Shaping a nanobody against an HxlR family transcription regulator

A glutamate at the end of a helix stood out in the site on this target, an HxlR family transcription regulator. The starting nanobody's CDR2 gathered around it, touching both its backbone and its side chain, while CDR1 and CDR3 covered nearby helices, loops and strands. All structures and outcomes here were computed, with changes in binding judged from modelled interfaces and never measured at the bench.

Target sequence: MTDTDRLPAWCPGDSWCSITTTASLVGKKWHPVIIHRLLSEGPLGFNALQEEVDGISSKVLSESLDDLEDKQIVSRTIVSEKPVRVEYALTELGQSLEPVVSSMAEWGHQHLDPVDEEAASVV

Starting nanobody: EVQLVESGGGLVQAGGSLRLSCAASGFTFRNHRDYWYRQAPGKQRVVVASITSGGETDYSNSVKGRFTISRDNAKNTVYLQMNSLKPEDTAVYYCARLGAEGRTAETHWGQGTQVTVSS

Here is the predicted structure of the unmutated complex.
Amino acid sequence: MTDTDRLPAWCPGDSWCSITTTASLVGKKWHPVIIHRLLSEGPLGFNALQEEVDGISSKVLSESLDDLEDKQIVSRTIVSEKPVRVEYALTELGQSLEPVVSSMAEWGHQHLDPVDEEAASVV
Amino acid sequence: EVQLVESGGGLVQAGGSLRLSCAASGFTFRNHRDYWYRQAPGKQRVVVASITSGGETDYSNSVKGRFTISRDNAKNTVYLQMNSLKPEDTAVYYCARLGAEGRTAETHWGQGTQVTVSS
Repeated sequence: MTDTDRLPAWCPGDSWCSITTTASLVGKKWHPVIIHRLLSEGPLGFNALQEEVDGISSKVLSESLDDLEDKQIVSRTIVSEKPVRVEYALTELGQSLEPVVSSMAEWGHQHLDPVDEEAASVV
Repeated sequence: EVQLVESGGGLVQAGGSLRLSCAASGFTFRNHRDYWYRQAPGKQRVVVASITSGGETDYSNSVKGRFTISRDNAKNTVYLQMNSLKPEDTAVYYCARLGAEGRTAETHWGQGTQVTVSS
């Protein structure tokens, strides 16, 4: 009973709740890649982050960052006001996803063949 | 307790060089961006240069080509090499670090070090 009280209110069960909750946080095409680049490089501005994530459009990056901020994985920080400069940084929650994102990358490296990414990567 | 301590400021003649250091301690997060800001008398604090924990650098146009930001991870120290100094570079220089704090990211500040460039 006490373990169930510690789960998020929107979580419907025990072990399935944990995997479902995690999937809802990182289960978009670009979220793991964005998190991975921020883990590897550190806080980045919008344009620098777009350069690190091949194939993402500005619209999709903006929407992805808004979603990651809403989920408290990424934080948007104003680092200068004249000119306005914004940096996107991982929160402690975002940083704690390192084992998850690293495992995704390792599994893909070991089990997926490189293909012509230009034909397939955007869609 | 997190701490950023700047050193290396001083008085230097125009055209000279100076190297600032920022020693970081007490930080538990690895993922961050370090900045050098400067604040001239009567003016706003502005970003001069920055470097991520992964090594990506950025410079303001006013210092590009003259200043170089670098880091030594073993010493947890960030440097600003300032060459070809001009009187308009006179300012208090601050080290700052942006990184994770709870469910957000926060900027931590050093106390600043004075740089004075005489003509």

Numbering runs sequentially along each chain and follows no antibody scheme. Every swap was made in the binder, and each variant was compared with the baseline, the best design up to that point.

1. Y35D, in CDR1, came out far behind in the prediction. The tyrosine had rested against the target's V79, and with aspartate the nanobody could not be placed reliably. Losing the ring and bringing a negative charge near the target's E87 were both plausible causes.

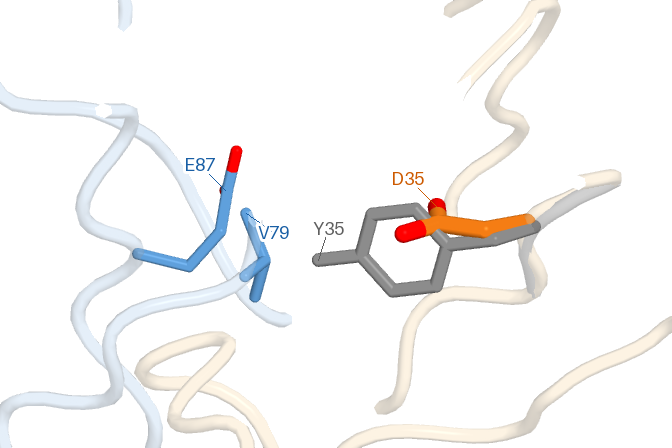
Y35D laid onto the earlier design's pose, with the old side chain gray, the new one orange and target residues V79 and E87 blue. The close-ups each come from a single predicted structure, whose polar contacts are dashed; a bond that most other predictions lack is treated as absent in the text.

2. Y35R, S53K, G54S and G102R, spread over all three CDRs, together fell far behind. In the baseline, Y35 had touched the target's V79, S53 had grazed E41 and G42, and the glycines had bonded backbone to backbone with E41 and E92. No dependable complex emerged, so no single swap could be blamed.

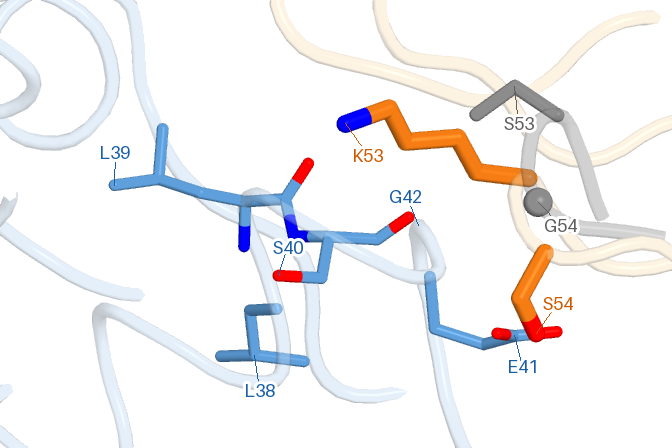
S53K and G54S laid onto the earlier pose, beside target residues L38 to G42.

3. S53T in CDR2, with L98V, A100Y and R103H in CDR3, also landed far behind. L98 had lain against the target's P43, T77, E87 and A89, A100 had met T91 and E92, and R103 had hydrogen-bonded to Q72. The variant's placement was uncertain, perhaps because so much of the CDR3 surface changed at once.

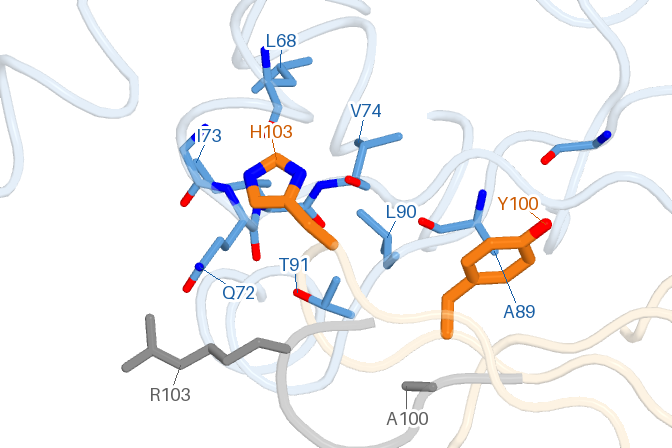
A100Y and R103H laid onto the earlier pose, with target residues including Q72, A89 and T91.

4. E56R, in CDR2, came out ahead in the prediction. The binder's glutamate had made a backbone hydrogen bond with the target's E41, but had also held a like charge close to it. Arginine instead lay against A48 and formed salt bridges with E51 and E52, probably turning repulsion into attraction. Other contacts shifted too: the binder's Q44 reached the target's K82, while T52 lost its bond to the E41 side chain. This variant became the baseline.

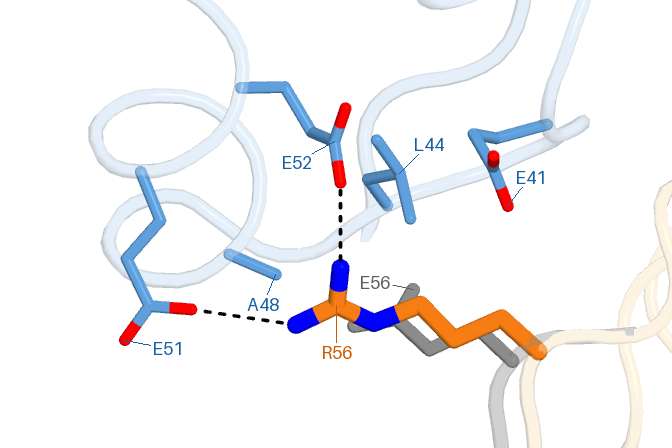
E56R among target residues E41, A48, E51 and E52.

5. A105Y put the design far behind. This CDR3 alanine had used its backbone to bond with the target's S75, and the tyrosine version found no convincing fit. A backbone lying so near the strand may have left little room for a ring.

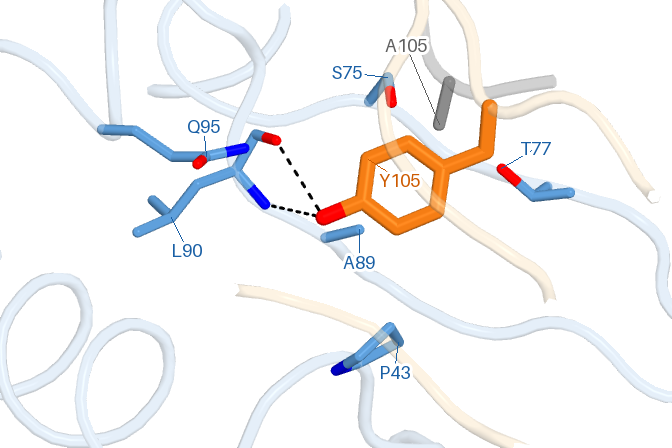
A105Y with target residues S75, T77 and A89.

6. With R30Y in CDR1, the design again dropped far behind. The arginine had held no lasting contact with the target, and the variant's position was unresolved, so the contacts did not explain the result.

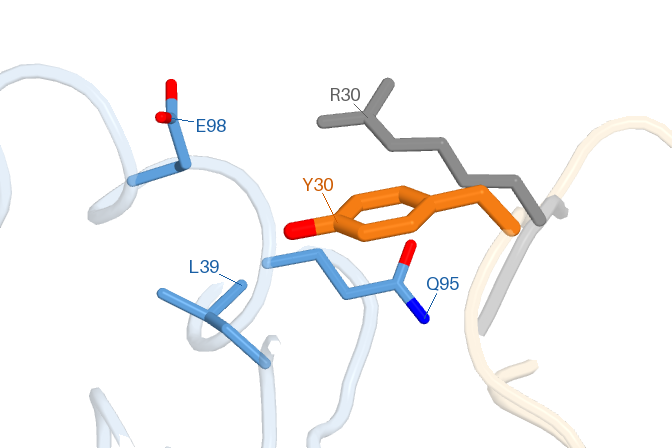
R30Y with target residues L39, Q95 and E98.

7. R33V came out about level. The CDR1 arginine had formed a salt bridge with the target's E87 and a hydrogen bond to the P43 backbone, whereas valine merely leaned on P43. New hydrogen bonds, from the binder's Y35 to E87 and from its S50 to R85, may have compensated. The baseline kept R33.

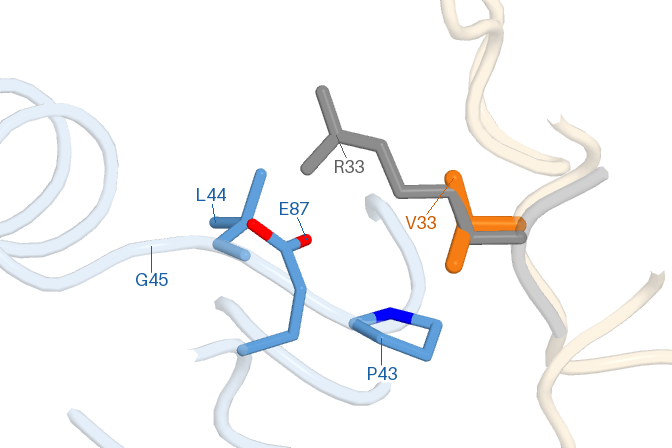
R33V beside target residues P43 and E87.

8. T107L, in CDR3, moved ahead in the prediction. Threonine had only brushed the target's T77, while leucine settled against both T77 and V79, and the binder's A100 regained a contact with E92. A longer, nonpolar side chain seemed to suit this face of the strand. The swap joined E56R in the baseline.

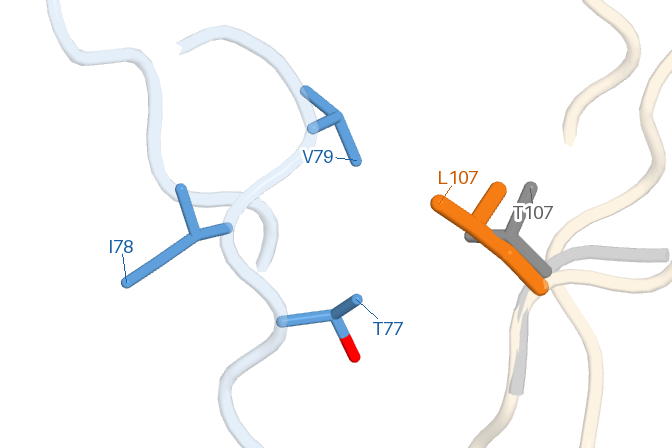
T107L beside target residues T77, I78 and V79.

9. A100V finished far behind. The CDR3 alanine had touched the target's T91 and E92, but valine kept only T91. Its branched side chain may have been too bulky for the loop to sit closely.

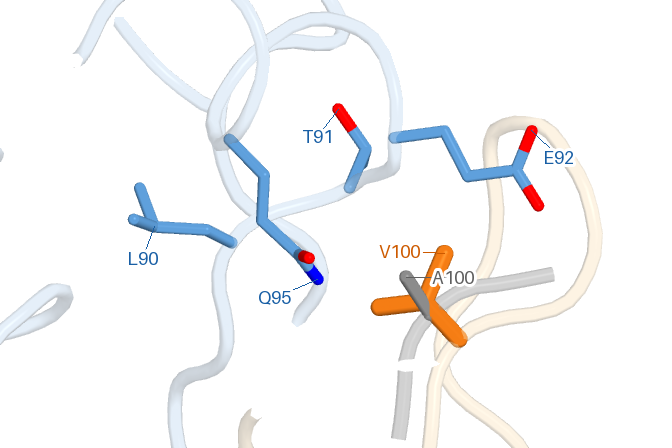
A100V with target residues T91, E92 and Q95.

10. R56Y left the design far behind as well. Tyrosine preserved the contact that arginine made with the target's L44 in this baseline, but the salt bridges to E51 and E52 vanished, as did the contact between the binder's A100 and E92. This suggested that charge mattered more than bulk at position 56.

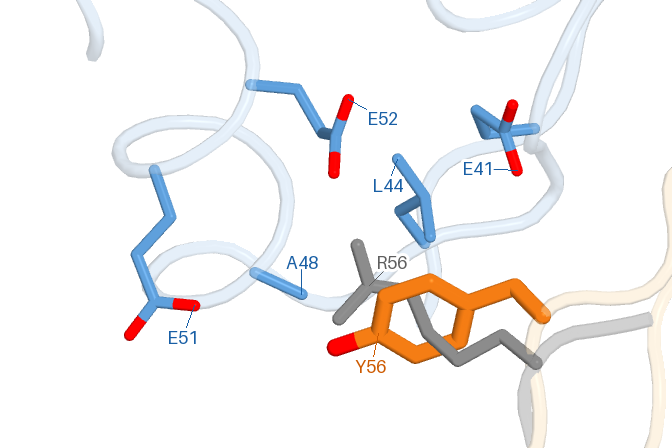
R56Y among target residues L44, E51 and E52.

11. G102R came out far behind in the prediction. The backbone of this CDR3 glycine had bonded to both the backbone and side chain of the target's E92, and arginine gave no trustworthy arrangement. Glycine can adopt turns that other residues resist, which may have outweighed any charge attraction.

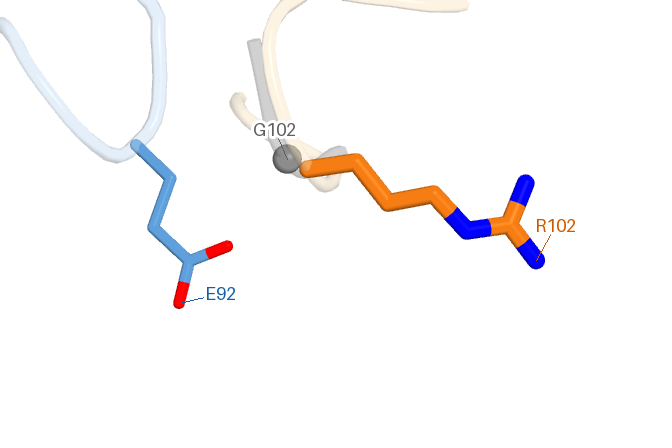
G102R beside target residue E92.

12. L107I fell far behind. Leucine had covered the target's T77 and V79, yet its isomer yielded no settled complex. Isoleucine, like the original threonine, branches next to the backbone and may have fitted poorly, though the contacts did not account for so large a drop.

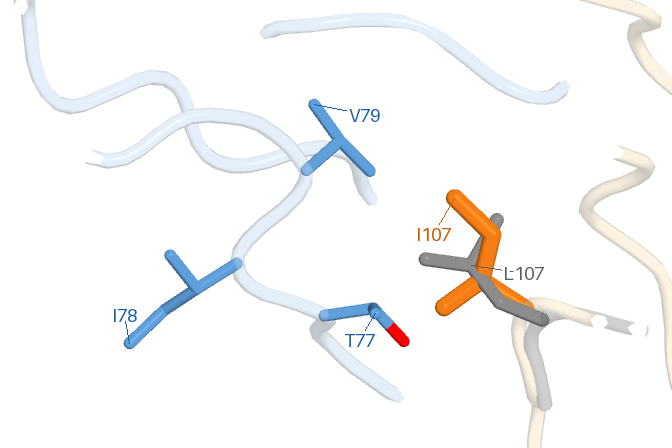
L107I beside target residues T77, I78 and V79.

13. G54S, L98E, A100V and A105N together ended far behind. The original residues had engaged the target at E41, along the strands and around E92, and the variant could not be positioned with confidence. A100V had already fared badly alone, and L98E probably brought like charge near the target's E87, but their shares could not be separated.

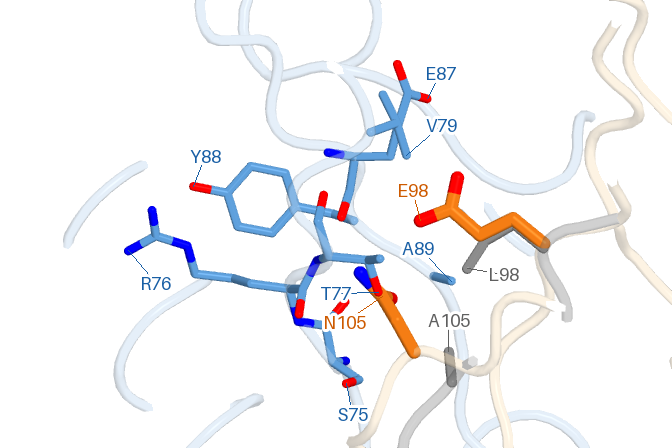
A105N and L98E laid onto the earlier pose, with target residues S75, T77 and E87.

14. N31Y, G54S, E101R and E106Y came out behind. Y31 kept contact with the target's Q95 but lost the asparagine's bonds to the L38 and L39 backbones. S54 replaced glycine's backbone pairing with other hydrogen bonds and packing at the target's E41. In CDR3, R101 only skimmed E92, as the glutamate had, and Y106 gained a faint contact with T77. The contacts did not single out a cause.

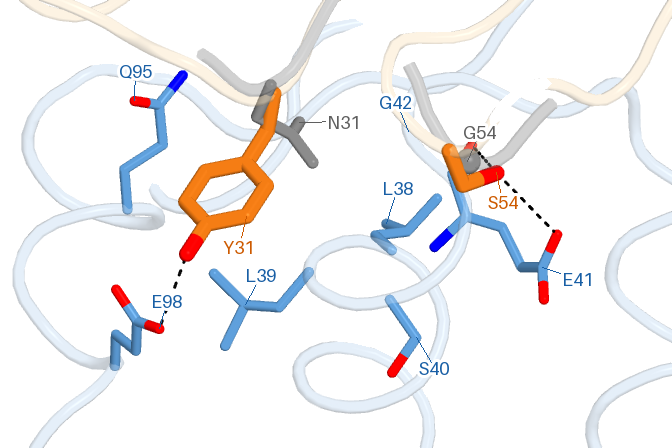
N31Y and G54S with target residues L38, L39, E41 and Q95.

15. R30K, N31Y, H32Y and Y35H, all in CDR1, came out ahead in the prediction. K30 formed a salt bridge with the target's E98 that arginine had not made. Y31 gave up the bonds to the L38 and L39 backbones, but lay against L39 and Q95 and hydrogen-bonded to E98. Y32 stayed marginal, H35 exchanged contact with V79 for packing and a hydrogen bond at E87, and the binder's T52 recovered its bond to the E41 side chain. Better pairing with glutamates was a likely explanation, although no swap was isolated. All four entered the baseline.

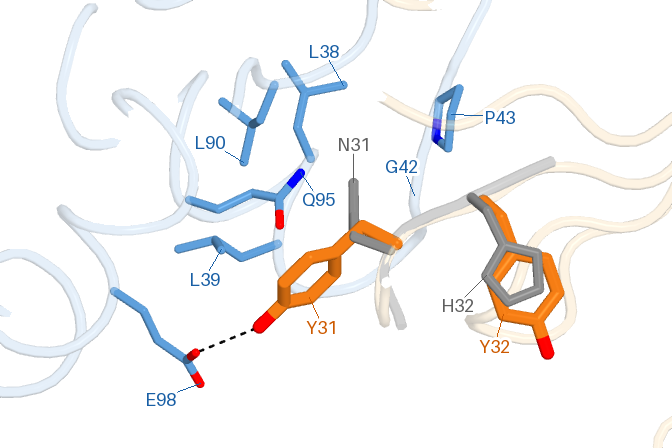
N31Y and H32Y with target residues L39, P43, Q95 and E98.

16. G54R, R56K, G102N and A105L sent the design far behind. In the baseline, the glycines had paired with the backbones of the target's E41 and E92, R56 had bridged to E51 and E52, and A105 had bonded to S75 and T77. No clear binding mode remained. Since lysine preserved the charge, enlarging the small residues was a reasonable but unproven explanation.

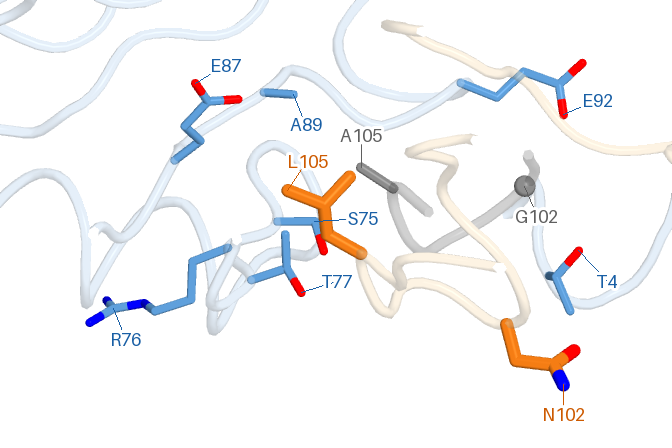
A105L and G102N with target residues S75, T77 and E92.

The best design overall was variant 15, which carried R30K, N31Y, H32Y, Y35H, E56R and T107L. It came out far ahead of the start in the prediction, with a confidently modelled interface.

Final nanobody: EVQLVESGGGLVQAGGSLRLSCAASGFTFKYYRDHWYRQAPGKQRVVVASITSGGRTDYSNSVKGRFTISRDNAKNTVYLQMNSLKPEDTAVYYCARLGAEGRTAELHWGQGTQVTVSS

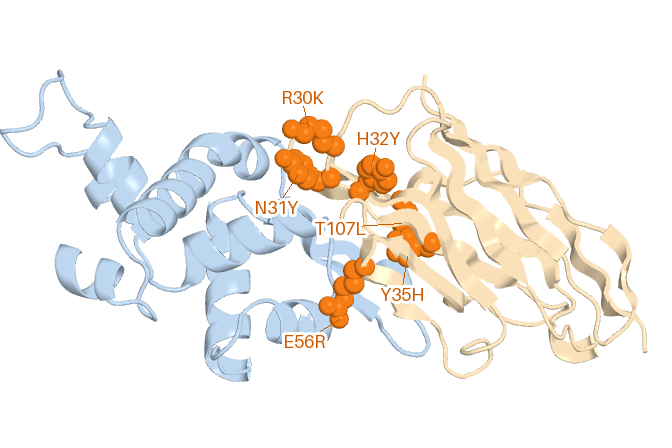
The whole final complex, with the target pale blue, the binder pale orange and side chains that differ from the start as orange spheres.

Against this glutamate-rich site, the predictions favored well-placed positive charges and hydrogen-bonding groups. The clearest case was the binder's R56, facing the target's E51 and E52. In CDR1, K30 and Y31 toward E98 and H35 toward E87 were favored as part of a group, while position 33 accepted valine as well as arginine. Along the target's strands, the preferred binder had leucine at 107 against V79, and it retained L98 against P43, T77 and E87.

Where the chains approached closely, the predictions favored small binder residues: alanine at 100 and 105, glycine at 102, and possibly glycine at 54, which was never changed alone. They argued against added bulk at those positions, acidic residues at 35 or 56, tyrosine at 30 or 56, and branching next to the backbone at 107.